# Editing an antibody Fv against Psychroflexus acyl carrier protein

Target, acyl carrier protein from Psychroflexus: MKDKLIEEFKDILELEDETIEAESNFRDYDDWDSIAALSVMAYLDSEFNFSIKAEDFKQINTINQLVALMNKNA

Starting Fv, numbered sequentially along each chain: VH: QVQLVESGGGVVQPGRSLRLSCAASGFTDSVNIDHWVRQTTGKGLEWVAIILGNPTPLYYADSVKGRLTISRDNSKNTLYLQMNSLRVEDTALYYCARSEELGGRRRPGEVIWGQGTMVTVSS VL: DIQMTQSPSTLSASVGDRVTITCRASQSVKGSLAWYQQKPGKAPNLLIYKASTLQSGVPSRFSGSGSGTEFTLTISSLQPDDFATYYCQQQYDGVTFGQGTRVEIK

All structures and binding effects described here were predicted by computation, not measured in a laboratory.

## Mutant 1: light D93L

Light D93L, in CDR-L3, left the modelled interface about the same. Aspartate and leucine alike only grazed target S34, so the added hydrophobic surface found little to cover. Elsewhere, heavy V31 met target S46, while light K30 lost its hydrogen bond to the target R27 backbone. The starting design remained the running best.

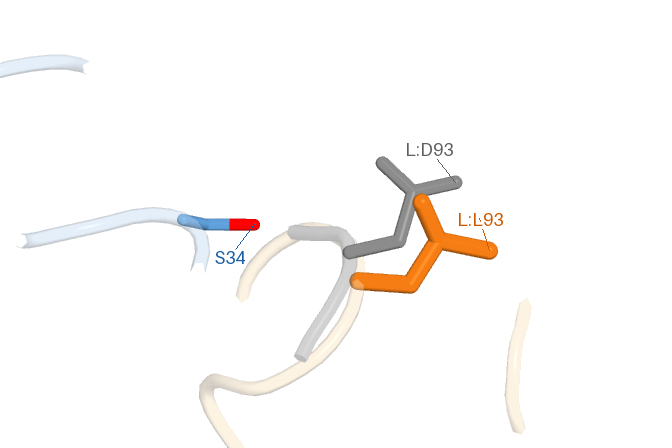
Light D93L near target S34, with the old side chain gray, the new one orange and the target blue. Each close-up shows one of several predicted models, with close polar atoms joined by dashes; the text goes by what most predictions agree on, which may be fewer bonds.

## Mutant 2: heavy R107Q

Heavy R107Q made no appreciable difference and was not kept. This CDR-H3 arginine had only brushed target E14, and glutamine made no lasting contact, suggesting that the charge was dispensable. Neighbouring heavy R106 picked up a salt bridge with target E8.

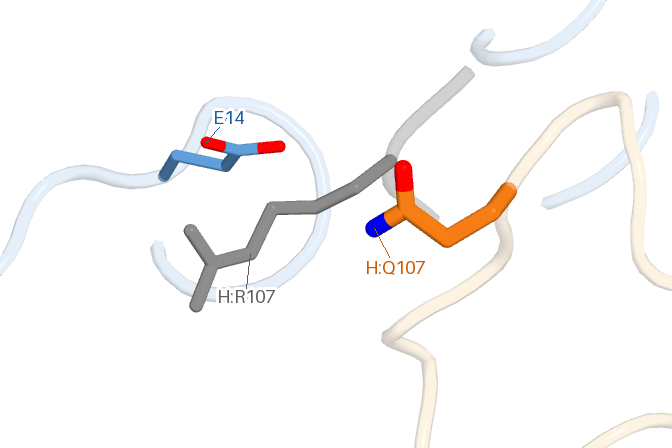
Heavy R107Q beside target E14.

## Mutant 3: heavy T56S

With heavy T56S, the modelled interface improved, giving a new running best. Neither residue at this CDR-H2 position touched the target steadily, so direct contacts did not explain the gain. Removing threonine's methyl group may have let the loop settle differently; elsewhere, heavy R106 now rested against target S39.

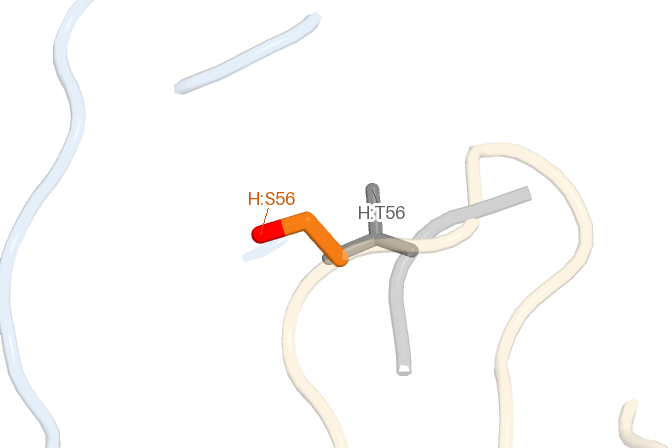
Heavy T56S, with the old binder overlaid on the new pose and no target residue close enough to draw.

## Mutant 4: light Y92W

The modelled interface held level after light Y92W, which was set aside. Tyrosine's main chain had hydrogen-bonded to that of target S34, whereas the larger tryptophan lay against target W32 and D33. The new packing may have offset the loss of that bond and of heavy R106's contact with target S39.

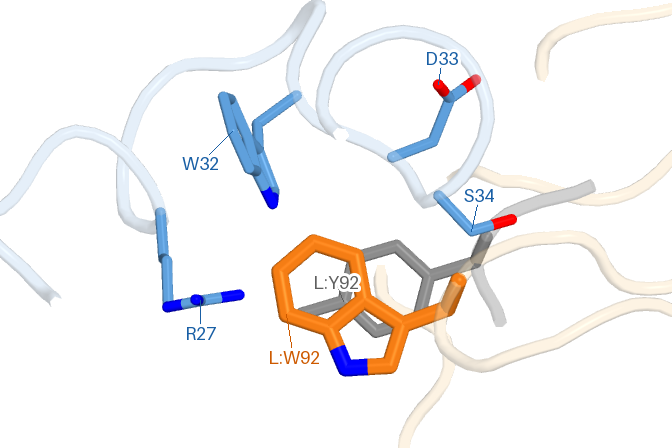
Light Y92W among target R27, W32, D33 and S34.

## Mutant 5: light Q91K

Light Q91K made the modelled interface deteriorate and was dropped. Lysine kept the backbone hydrogen bonds to target S34 but lost glutamine's bond to target D33, forming no salt bridge in return. Light Y92's backbone bond to target S34 and heavy R106's packing against target S39 also went. A positive charge near an acidic residue was apparently not enough in itself.

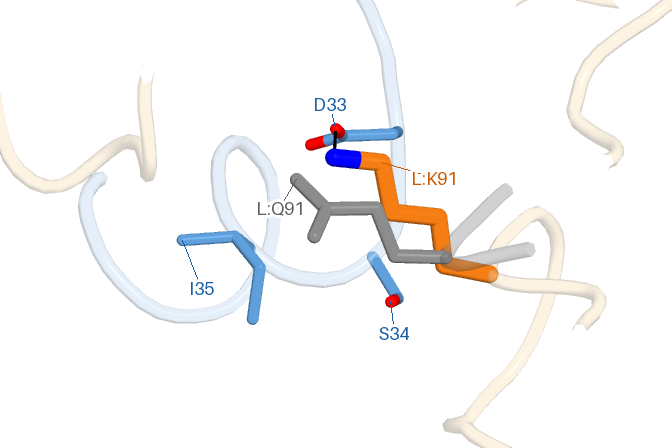
Light Q91K with target D33, S34 and I35.

## Mutant 6: heavy L52S and N54D

When heavy L52S and N54D were combined, the modelled interface deteriorated, and neither was retained. Leucine had covered target L38 and A42, while the small, polar serine scarcely reached A42. Heavy position 54 went from no stable contact to skimming target S46. Lost hydrophobic packing was a plausible cause, though adding negative charge against an acidic target could also have contributed.

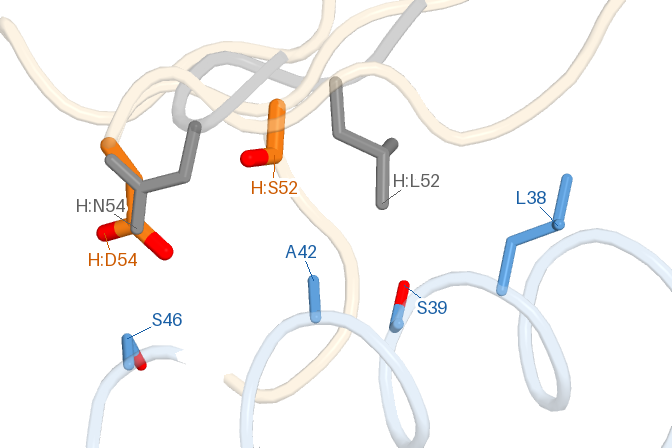
Heavy L52S and N54D facing target L38, S39, A42 and S46.

## Mutant 7: heavy P57A

Heavy P57A improved the modelled interface and joined heavy T56S in the running best. Proline had hardly reached target M41, but alanine nestled against target L38, M41 and A42, a nonpolar helix face. The pose shifted, bringing heavy I33 onto target I35 and heavy P55 onto target D45 and S46. Replacing the rigid proline may have allowed a closer fit, outweighing the loss of light K50's salt bridge with target E14 and heavy R106's contact with target S39.

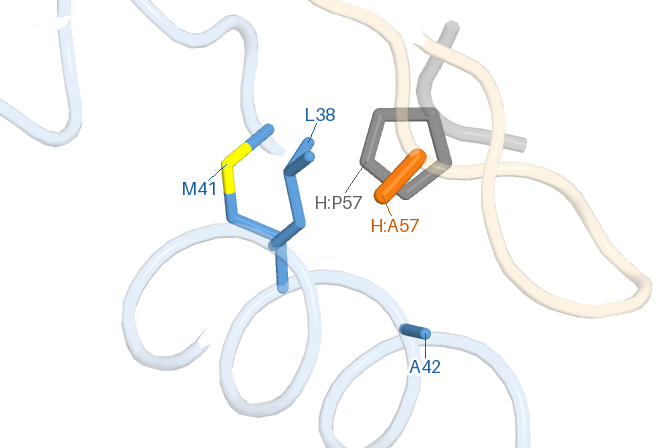
Heavy P57A against target L38, M41 and A42.

## Mutant 8: light S32P

The modelled interface deteriorated with light S32P, so serine stayed. This CDR-L1 serine had only grazed target W32 and D33. Proline packed against target D33, but light Y92 lost its main-chain bond to the target S34 backbone. Proline's ring may have disturbed the seating of the adjacent CDR-L3.

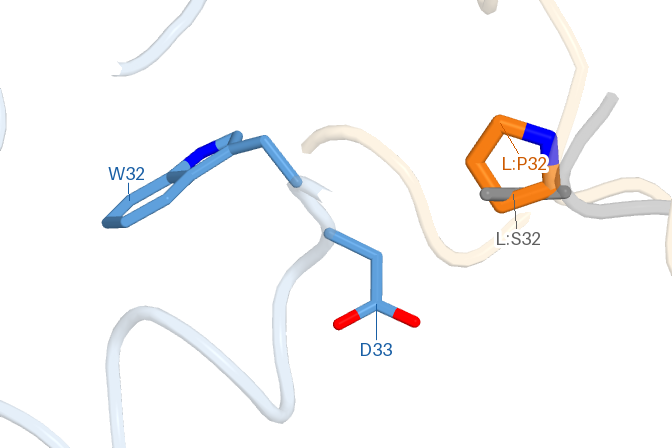
Light S32P next to target W32 and D33.

## Mutant 9: light Q91R and V95F

Together, light Q91R and V95F improved the modelled interface, and both entered the running best. Valine had made no consistent contact, whereas phenylalanine's larger ring reached target S34 and I35. Arginine, like lysine earlier, preserved the backbone bonds to target S34 and gave up the bond to target D33. That made the aromatic packing the likelier source of the gain, although neither edit was tested alone.

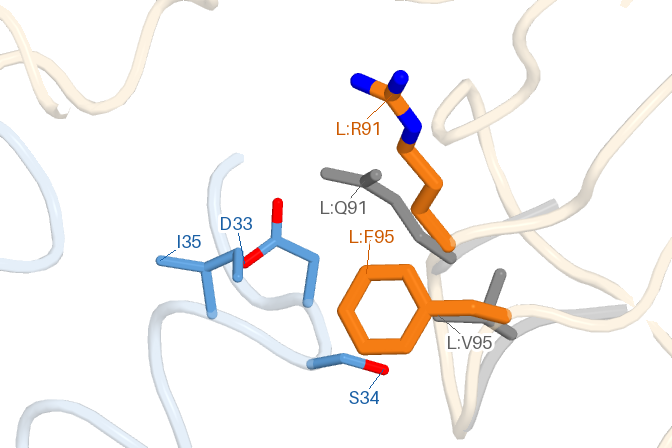
Light Q91R and V95F around target D33, S34 and I35.

## Mutant 10: light F95R

Light F95R caused the modelled interface to deteriorate and was discarded. Arginine still leaned on target I35 but no longer on S34. Backbone hydrogen bonds from light Y92 and D93 to target S34 disappeared, as did heavy A57's packing against target L38. New contacts from heavy L52 to target S39 and light K30 to target D28 did not compensate. The aromatic ring seemed to help seat CDR-L3.

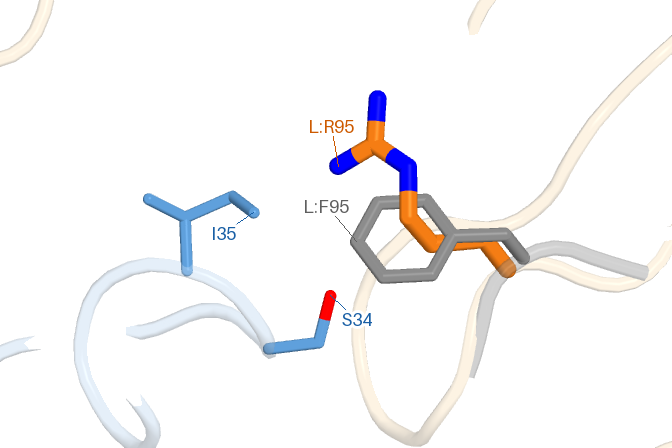
Light F95R beside target S34 and I35.

## Mutant 11: heavy A57I and light F95D

With heavy A57I and light F95D, the modelled interface deteriorated sharply, and the running best stood. Isoleucine kept alanine's contacts with target L38 and A42 and added M41. Aspartate replaced the ring's packing with a hydrogen bond to target S34. Heavy R106 let go of target I12, D31 and A36, although CDR-H3 found new polar contacts with target E14, S34 and S39. Putting a charge beside hydrophobic target I35 probably hurt, but the bulkier heavy I57 may have shared the blame.

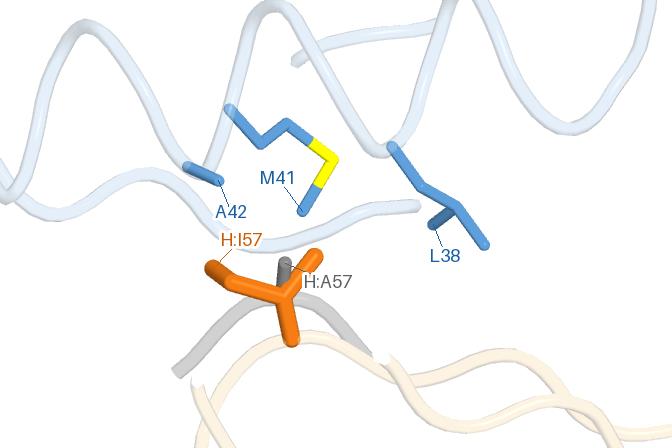
Heavy A57I with target L38, M41 and A42.

## Mutant 12: heavy N54T and R105H

Heavy N54T and R105H left the modelled interface essentially unchanged and were not adopted. Threonine kept asparagine's hydrogen bond to target D45 and its packing against target A42, though not the bond to that residue's backbone. Histidine, like arginine, merely skirted target E14. Heavy A57 and R106 shed some contacts without an evident net cost.

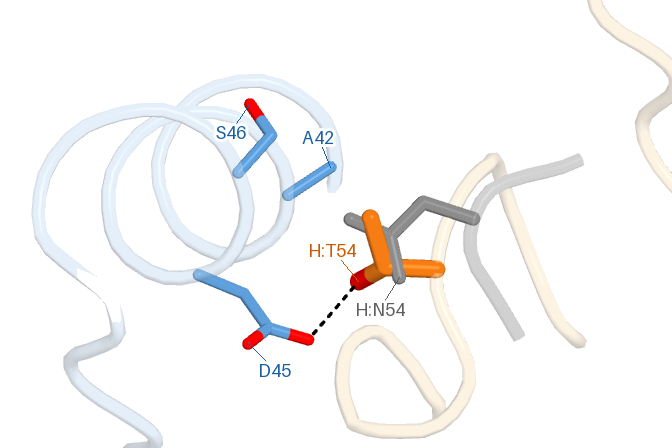
Heavy N54T near target A42, D45 and S46.

## Mutant 13: heavy A57W and light K50N

Pairing heavy A57W with light K50N made the modelled interface deteriorate severely, so both were rejected. Tryptophan touched target M41 in place of L38 and A42, suggesting that it could not fit where alanine had sat. Neutral asparagine lost lysine's salt bridge with target D31. Heavy R106 also traded contacts with target I12 and A36 for packing against D33. Either edit, or both, could have been responsible.

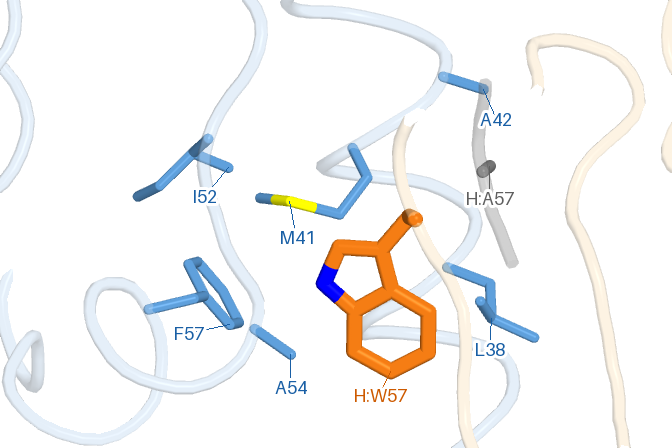
Heavy A57W among target L38, M41, A42, I52, A54 and F57.

## Mutant 14: heavy L52N

After heavy L52N, the modelled interface deteriorated, and leucine was retained. Leucine had pressed against target L38, but asparagine only brushed L38 and A42, and heavy R106 lost its bond to the target D31 backbone. This single edit supported what heavy L52S had suggested: a polar side chain was a poor match for this greasy patch.

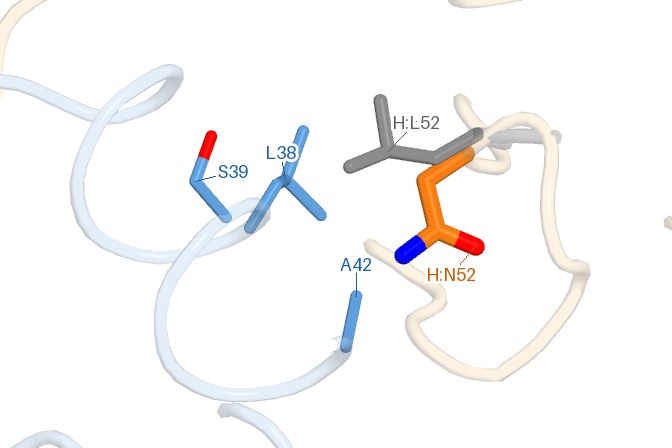
Heavy L52N facing target L38, S39 and A42.

## Mutant 15: heavy L52N and G104S

Heavy L52N with G104S also made the modelled interface deteriorate relative to the running best, and neither was kept. Asparagine again gave up the packing against target L38. Serine, like glycine, made only glancing contact with target D11 and E14, now extending to I12. Nearby, heavy R106 lost its bonds to the target I12 and D31 backbones and its salt bridge with target D33. Serine may have altered CDR-H3, but heavy L52N alone had already been harmful.

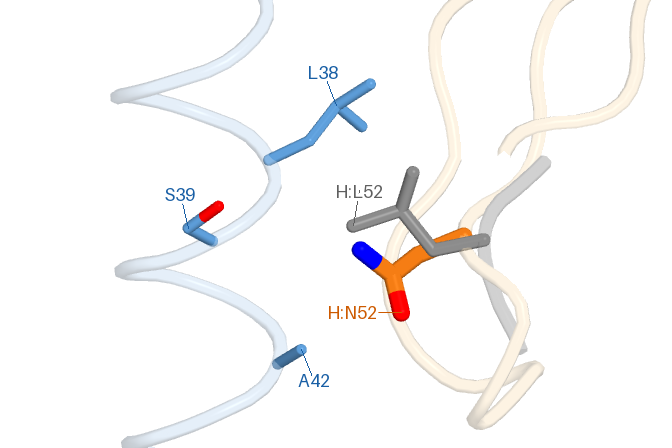
Heavy L52N in the double mutant, with target L38, S39 and A42.

## Mutant 16: heavy Y59R

Heavy Y59R produced no clear change in the modelled interface and was not carried forward. Tyrosine had lain against target A54 and K58, hydrogen-bonding to the latter. Arginine kept the target A54 contact but placed its positive charge near target K58, while heavy R106 and light K30 lost bonds to the target backbone. These contacts did not explain why the edit was tolerated.

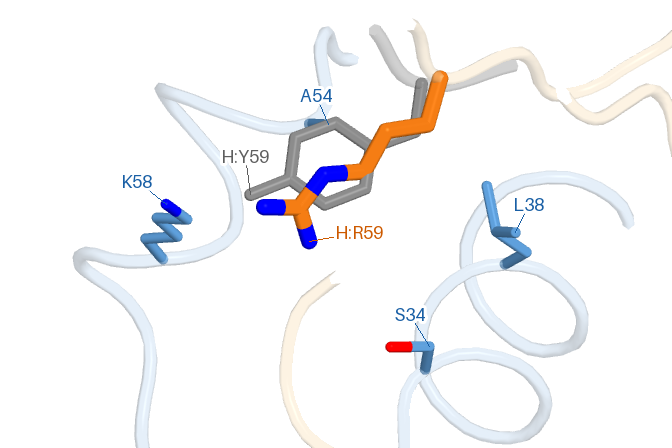
Heavy Y59R with target S34, L38, A54 and K58.

## Heavy T56S and P57A with light Q91R and V95F

The best design overall was mutant 9, which carried these four edits. Its modelled interface improved greatly over the start, although it was predicted with only moderate confidence.

Final sequence: VH: QVQLVESGGGVVQPGRSLRLSCAASGFTDSVNIDHWVRQTTGKGLEWVAIILGNPSALYYADSVKGRLTISRDNSKNTLYLQMNSLRVEDTALYYCARSEELGGRRRPGEVIWGQGTMVTVSS VL: DIQMTQSPSTLSASVGDRVTITCRASQSVKGSLAWYQQKPGKAPNLLIYKASTLQSGVPSRFSGSGSGTEFTLTISSLQPDDFATYYCQQRYDGFTFGQGTRVEIK

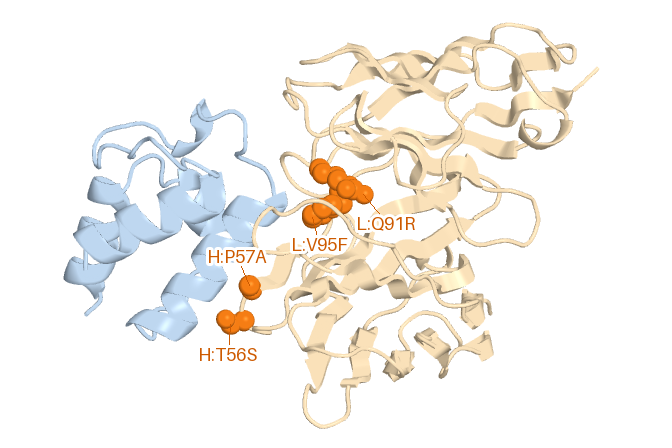
The final complex, with the target pale blue, the binder pale orange and the side chains that differ from the start as orange spheres.

## What this target wants from a binder

The predictions favored nonpolar cover for the target helix running through I35, L38 and A42: leucine at heavy 52, a small alanine at heavy 57 and an aromatic ring at light 95. At the edge of that patch, small polar residues at heavy 54 and 56 hydrogen-bonded to target D45.

The favored design also held target S34 with the backbone of light 91–94. It met the neighbouring acidic loop with positive side chains, pairing heavy R106 with target D33 and light K50 with target D31, though neither binder residue was edited alone.

The predictions argued against polar residues at heavy 52, charge at light 95, proline at light 32 and lysine at light 91. Bulk at heavy 57 also looked risky, but it was only tried alongside other edits.